The target is an XRE family transcriptional regulator from Gammaproteobacteria.

Target sequence: MHPADIKAALEKANSNQLEIARLCKVSDSCVNHIIYGRSTSRRIADVIAAKTGLPLSQLWPGRYEKTPRQAA

Starting nanobody, numbered sequentially along the chain: DVQLVESGGGLVQAGGSLGLSCAASGTISKDYDMGWYRQAPGKQREMVATSLSMGVTIYADSAKGRFTISRDNAKNTVYLQMNSLKPEDTAVYYCNYVDVHGRDDDDDYWGQGTQVTVSS

Every structure and binding outcome here is a computational prediction rather than a measurement.

## Step 1: Position 53

Problem: The binder's Ser53, in CDR2, hydrogen-bonds to target Lys25. If Ser53Phe were made, would binding suffer?

Solution: Yes, predicted binding suffers, and the starting design remains the running best. No reliable pose emerges, so the loss of the serine's hydrogen bond is only a possible cause.

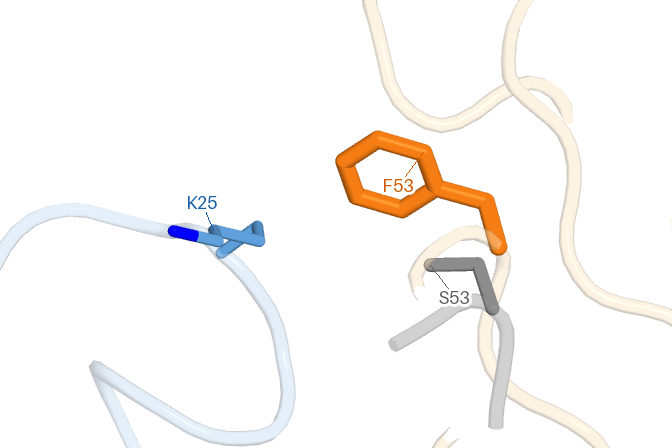
Ser53Phe beside target Lys25, with the old side chain gray, the new one orange and the target blue. Here and below, any dashes link polar atoms that lie close in one sampled model; some don't hold up in repeat predictions, and the text doesn't count them.

## Step 2: All three CDRs

Problem: The binder's Asp33 forms a salt bridge with target Arg43, Met54 rests on target Leu23, Val98 lies against Arg43, and Gly102 has no stable contact. Would Asp33Gln, Met54Ser, Val98Ser and Gly102Glu together be a step backward?

Solution: No, they are a predicted step forward and enter the running best. Glu102 reaches target Val26 and Cys30 and hydrogen-bonds to Ser27. Gln33 and Ser98 lean on target Arg43, Ser98 also bonds to Arg42, and Ser54 only grazes the surface. The wider CDR3 footprint may explain the gain, though no single substitution can be credited.

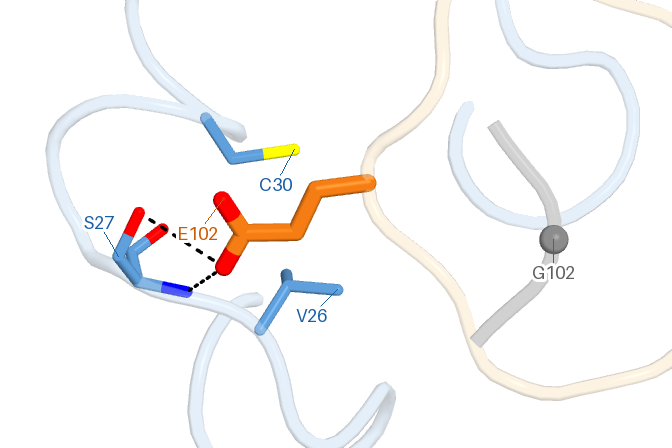
Gly102Glu with target Val26, Ser27 and Cys30.

## Step 3: Two CDR3 acids

Problem: The binder's Glu102 holds the patch around target Ser27, while Asp106 brushes target Lys66 and Arg69. How's binding affected by Glu102Gln with Asp106Pro?

Solution: Negatively, in the prediction, so both are dropped. Neither new residue keeps a stable contact. Target Ser27 may prefer a carboxylate partner, or proline may bend the loop away.

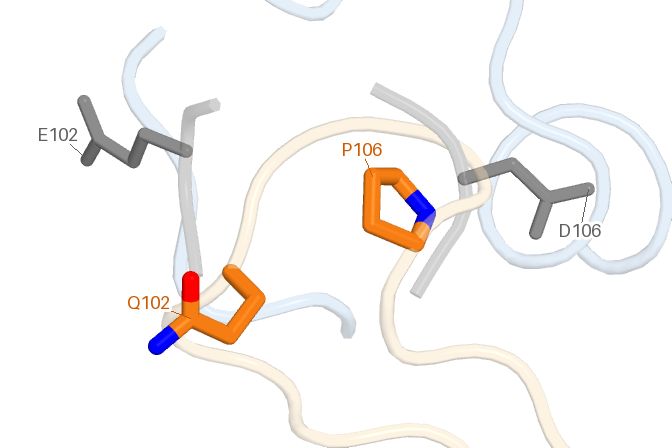
Glu102Gln and Asp106Pro on the binder.

## Step 4: A glycine and three asparagines

Problem: The binder's Asp31 and Ser53 engage target Lys25, Asp99's backbone bonds to target Arg43, and Asp104 contacts target Ser39 and Thr40. Would binding suffer with Asp31Gly, Ser53Asn, Asp99Asn and Asp104Asn?

Solution: Yes, modelled binding suffers badly, with no dependable pose, and the set is discarded. Removing three negative charges plausibly hurts against a site rich in lysine and arginine.

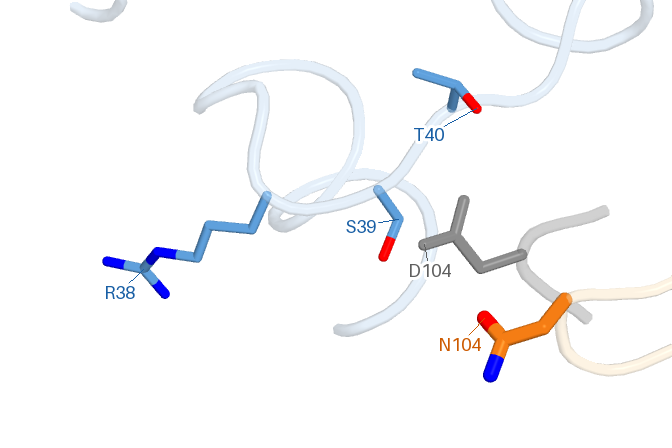
Asp104Asn with target Arg38, Ser39 and Thr40.

## Step 5: Position 101

Problem: His101, in the binder's CDR3, hydrogen-bonds through its backbone to target Arg43. Would His101Ala be a step backward?

Solution: Yes, predicted binding worsens, so histidine stays. Ala101 makes no lasting contact, and binder Glu102 and Asp104 slip off target Cys30 and Ser39, respectively. Alanine has the same backbone atoms, which suggests that the histidine side chain helps shape the loop.

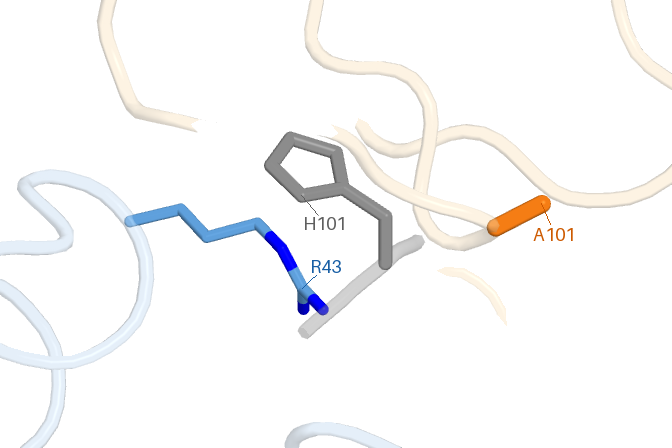
His101Ala with target Arg43.

## Step 6: Phenylalanine in CDR2

Problem: In the running best, Ser53 both hydrogen-bonds to target Lys25 and lies against it. How's binding affected by Ser53Phe?

Solution: Positively, the prediction says, and Phe53 is carried forward. Its ring covers target Leu23 and Lys25, whose long hydrocarbon stem can suit an aromatic neighbor. Binder Asp31 and His101 also settle against Lys25, although Glu102 loses some contacts. The same substitution hurt in step 1, so its value apparently depends on the changes from step 2.

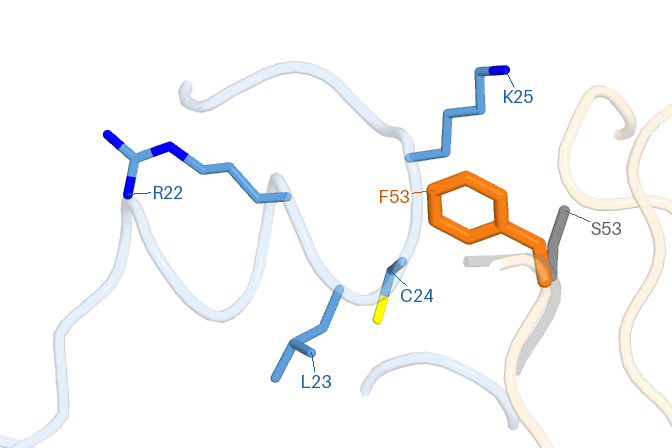
Ser53Phe with target Arg22, Leu23, Cys24 and Lys25.

## Step 7: Position 33

Problem: The binder's Gln33, in CDR1, lies along target Arg43 and hydrogen-bonds to it. If Gln33Asp were made, would binding suffer?

Solution: Yes, it is predicted to suffer, and glutamine stays. Asp33 gains a salt bridge to Arg43, but binder Phe53 leaves target Leu23 and binder Val100 loses its backbone bond to Arg43. The shorter side chain may buy its charge pair at the expense of the surrounding fit.

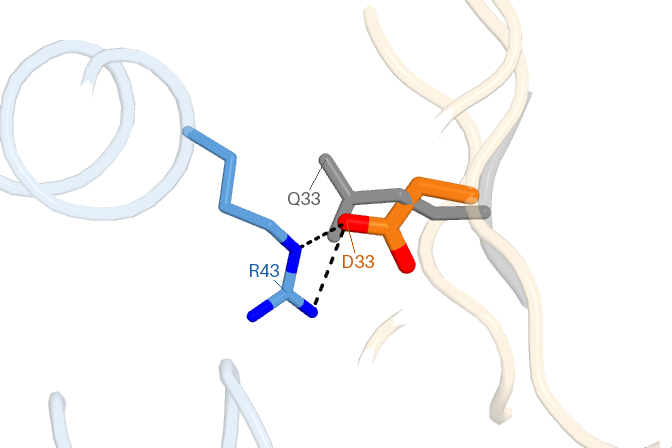
Gln33Asp with target Arg43.

## Step 8: Position 31

Problem: Asp31, in the binder's CDR1, sits against target Lys25 and forms a salt bridge with it. Would Asp31Gly be a step backward?

Solution: Yes, a long one: computed binding worsens sharply, with no convincing pose, so Asp31 stays. Glycine removes the charge and loosens the backbone, and either could matter. This loss may also have contributed in step 4.

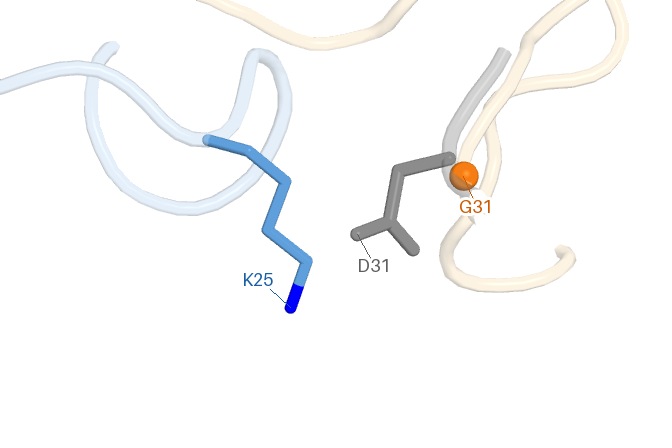
Asp31Gly with target Lys25.

## Step 9: The nonpolar face of CDR2

Problem: The binder's Phe53 and Val56 touch target Leu23, Phe53 also meets Lys25, Ile58 touches target Ala50, and Asp107 has no regular partner. How's binding affected by Phe53Ile, Val56Leu, Ile58Phe and Asp107Gly?

Solution: Very negatively, as modelled, and none is kept. With no trustworthy pose the cause is uncertain, but the three CDR2 residues stay nonpolar, so their shape may matter.

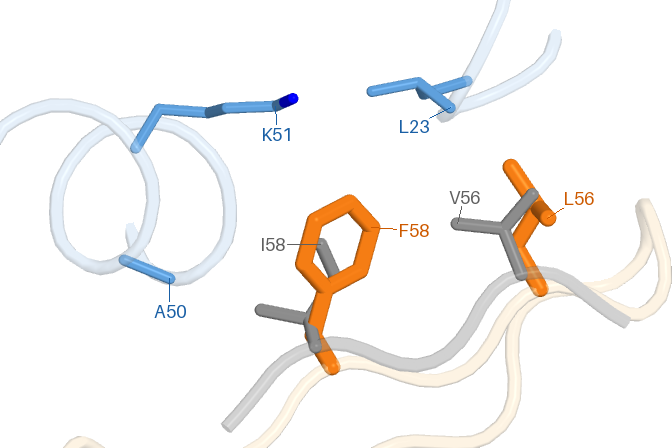
Ile58Phe and Val56Leu with target Leu23, Ala50 and Lys51.

## Step 10: Moving charges around

Problem: The binder's Leu52 rests on target Leu23, Ser98 skims target Arg43, Asp105 contacts target Ser41 and Arg42, and Asp106 has no stable contact. Would binding suffer with Leu52Asp, Ser98Ala, Asp105Ser and Asp106Leu?

Solution: Yes, severely in the prediction, which finds no clear pose. The running best stands. Placing a charge against nonpolar Leu23 is one suspect, and disturbing Asp105's hydrogen bond to the Arg42 backbone is another.

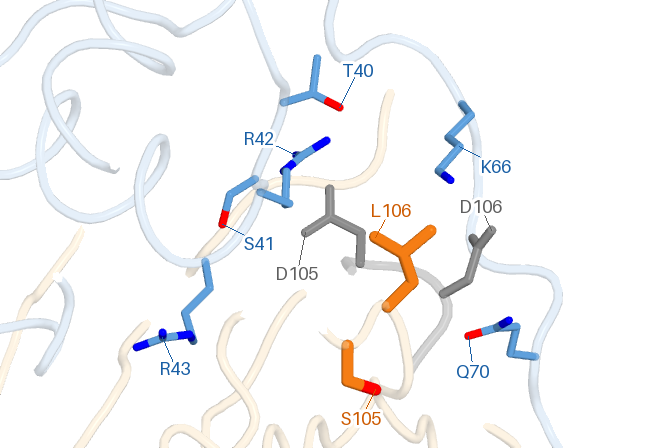
Asp106Leu and Asp105Ser with target Ser41, Arg42, Lys66 and Gln70.

## Step 11: Positions 30, 33, 58 and 105

Problem: The binder's Lys30 has no steady partner, while Gln33, Ile58 and Asp105 meet target Arg43, Ala50 and the Ser41–Arg42 pair, respectively. Would Lys30Ser, Gln33Asn, Ile58Leu and Asp105Pro be a step backward?

Solution: Yes, predicted binding worsens greatly, and all four are dropped. The binder cannot be placed reliably. Asparagine may be too short at 33, or proline may distort CDR3.

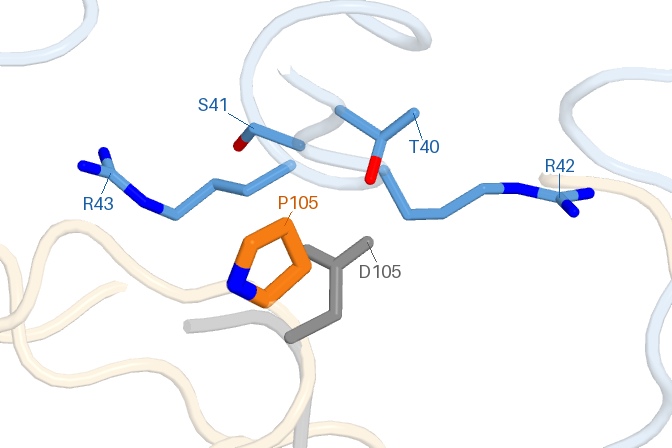
Asp105Pro with target Thr40, Ser41, Arg42 and Arg43.

## Step 12: Positions 33 and 53

Problem: The binder's Gln33 bonds to target Arg43, and Phe53 covers target Leu23 and Lys25. How's binding affected by Gln33Asp with Phe53Ser?

Solution: Very negatively, by prediction, so neither is kept. Asp33 forms its salt bridge, while Ser53 touches only Lys25, and binder His101 loses contact with that lysine. The drop is larger than for Gln33Asp alone, supporting a role for the ring in this background.

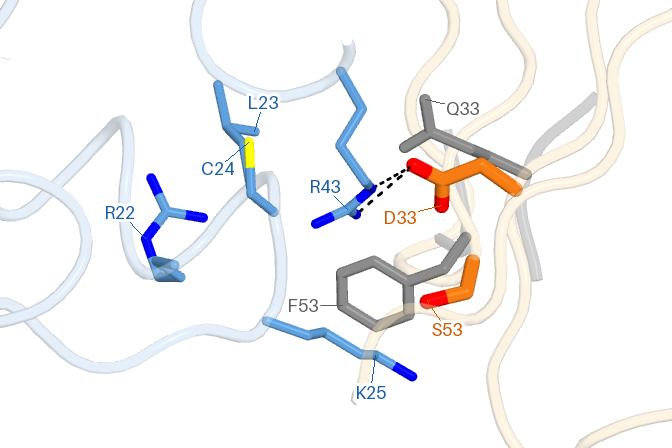
Phe53Ser and Gln33Asp with target Leu23, Lys25 and Arg43.

## Step 13: Two tryptophans

Problem: The binder's Phe53 lies on target Leu23 and Lys25, and Val100 touches target Lys25 and Arg43. If Phe53Trp and Val100Trp were made, would binding suffer?

Solution: Yes, expected binding suffers heavily, no credible pose appears, and the pair is rejected. Two large rings may overcrowd the space around Lys25.

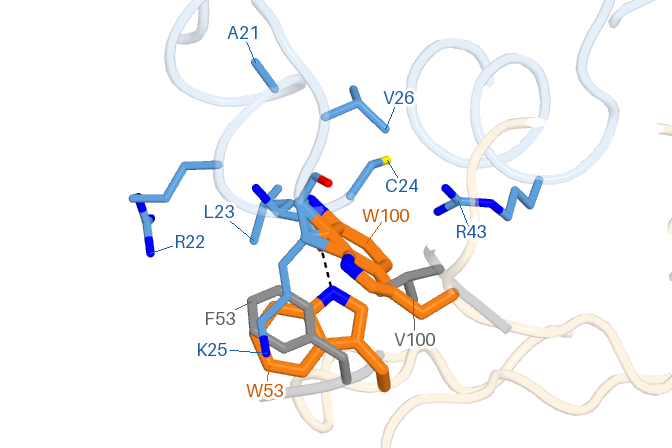
Val100Trp and Phe53Trp with target Leu23, Lys25 and Arg43.

## Step 14: Position 52

Problem: The binder's Leu52, in CDR2, presses against target Leu23. Would Leu52Trp be a step backward?

Solution: Yes, a large one for predicted binding, and it is discarded. There is no dependable pose to inspect, but tryptophan is probably too bulky for this spot.

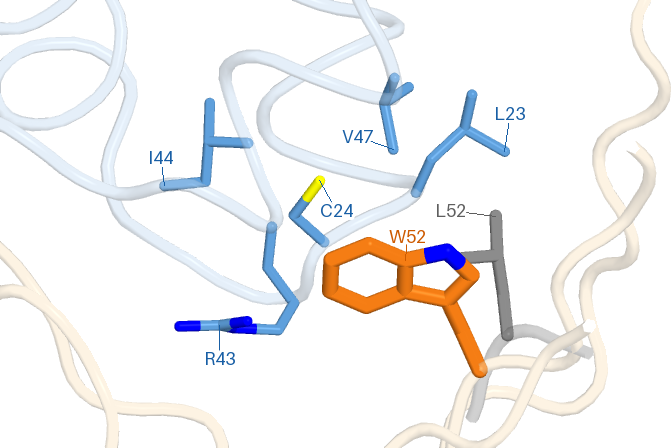
Leu52Trp with target Leu23, Cys24, Arg43, Ile44 and Val47.

## Step 15: Positions 59 and 100

Problem: The binder's Tyr59 grazes target Ala50, while Val100 touches target Lys25 and Arg43 and bonds to the latter through its backbone. How's binding affected by Tyr59Met with Val100Tyr?

Solution: Very negatively, as computed, with no settled pose and no change to the running best. As in step 13, an aromatic at 100 may not fit, though neither step tests it alone.

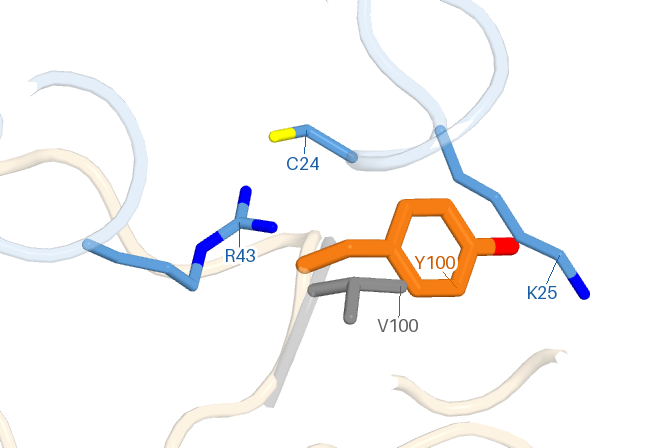
Val100Tyr with target Cys24, Lys25 and Arg43.

## Step 16: Positions 59 and 106

Problem: The binder's Tyr59 hardly reaches target Ala50, and Asp106 has no lasting contact. Would binding suffer with Tyr59Thr and Asp106Tyr?

Solution: Yes, predicted binding suffers greatly, the pose becomes uncertain, and both are dropped. The old contacts don't explain this. Tyr59, also replaced in step 15, might support the binder's own fold.

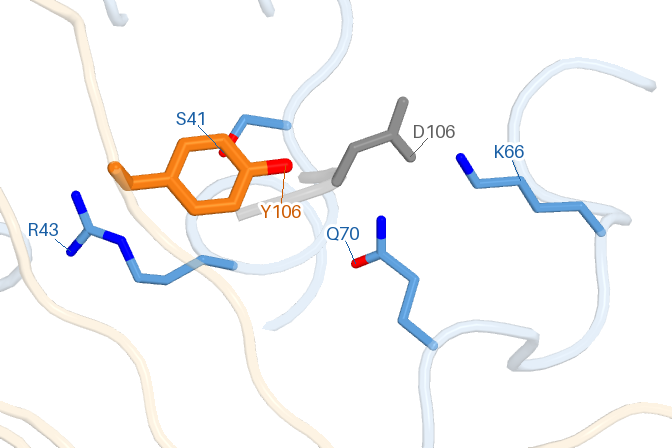
Asp106Tyr with target Ser41, Arg43, Lys66 and Gln70.

## Step 17: Position 98

Problem: Ser98, in the binder's CDR3, only brushes target Arg43. Would Ser98Asp be a step backward?

Solution: Yes, modelled binding worsens, so serine stays. Asp98 forms a salt bridge with target Arg42 and leans on Arg43, but the pose moves, and binder Val100, His101 and Asp105 each lose a contact. Those losses seem to outweigh the new charge pair and the contacts regained by binder Glu102.

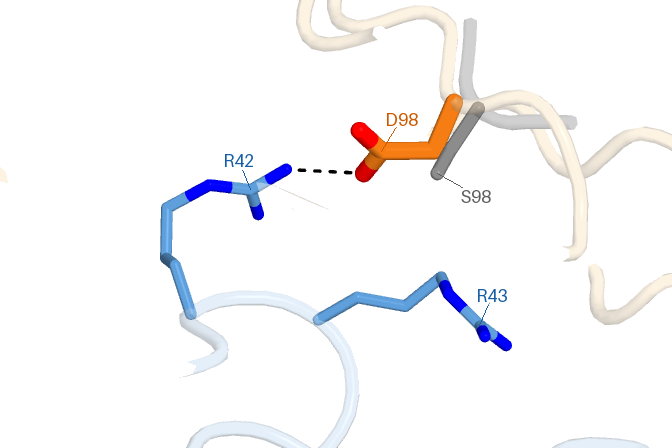
Ser98Asp with target Arg42 and Arg43.

## Step 18: Positions 52 and 96

Problem: The binder's Leu52 touches target Leu23, and Asn96, in CDR3, has no consistent partner. How's binding affected by Leu52Val with Asn96Met?

Solution: Positively, in the prediction, and both join the running best. Val52 keeps the Leu23 contact, while Met96 just skims target Arg43. The pose adjusts: binder Gln33 gains a bond to the Arg43 backbone and binder Tyr37 meets target Arg42, though Val100 lets go of Arg43. The pair may let the nanobody seat better, but their contributions cannot be separated.

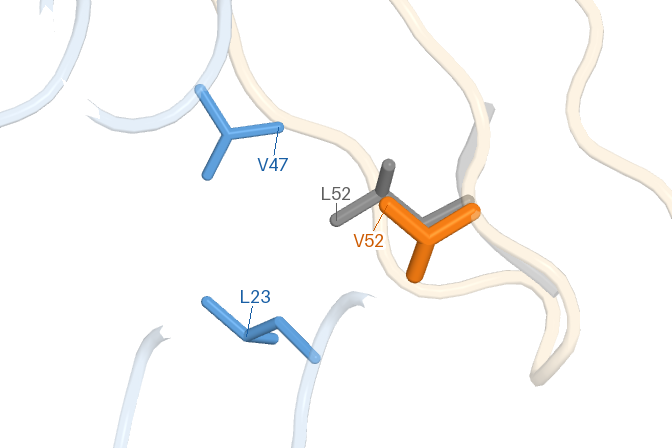
Leu52Val with target Leu23 and Val47.

## Step 19: Position 104

Problem: The binder's Asp104 rests on target Ser39 and hydrogen-bonds to the side chain and backbone of target Thr40. If Asp104Tyr were made, would binding suffer?

Solution: Yes, predicted binding suffers, and aspartate stays. Tyr104 lies against target Cys30, Ile34 and Ser39, but that packing apparently cannot replace the hydrogen bonds to Thr40.

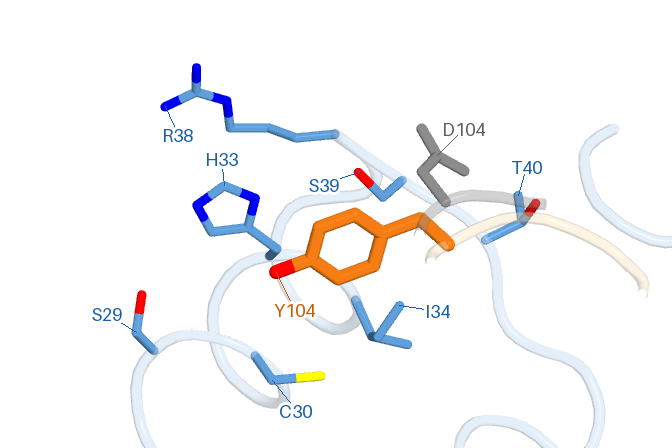
Asp104Tyr with target Cys30, Ile34, Ser39 and Thr40.

## What this target wants

The best design overall comes from step 18: DVQLVESGGGLVQAGGSLGLSCAASGTISKDYQMGWYRQAPGKQREMVATSVFSGVTIYADSAKGRFTISRDNAKNTVYLQMNSLKPEDTAVYYCMYSDVHERDDDDDYWGQGTQVTVSS

It carries Asp33Gln, Leu52Val, Ser53Phe, Met54Ser, Asn96Met, Val98Ser and Gly102Glu. Its predicted binding is far better than that of the starting design, with moderate confidence in the modelled interface.

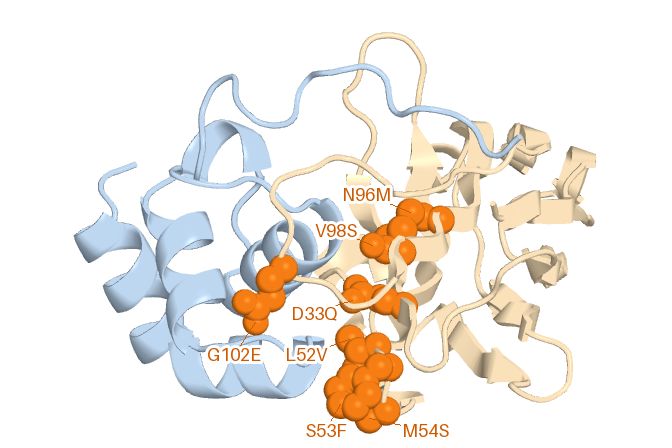
The final complex, with the target pale blue, the binder pale orange and the side chains that differ from the start as orange spheres.

The predictions favor a nonpolar CDR2 face over target Leu23: the binder's Val52, Val56 and Ile58, plus Phe53 once the step 2 substitutions are present. They also favor well-placed acids, with Asp31 at target Lys25, Glu102 at target Ser27 and Asp104 at target Thr40. His101 appears to support CDR3, while framework residues Tyr37, Arg45, Met47 and Trp110 cover the target's surface around Arg42, Asp46 and Pro68.

Near target Arg42 and Arg43, the predictions prefer neutral, polar Gln33 and Ser98 to aspartates, even though the acids form salt bridges. They argue against glycine at binder position 31, tryptophan at 52, alanine at 101 and tyrosine at 104. Less certainly, since these came only in combinations, they also disfavor a charge at 52, aromatics at 100, prolines at 105 or 106, and replacing Tyr59.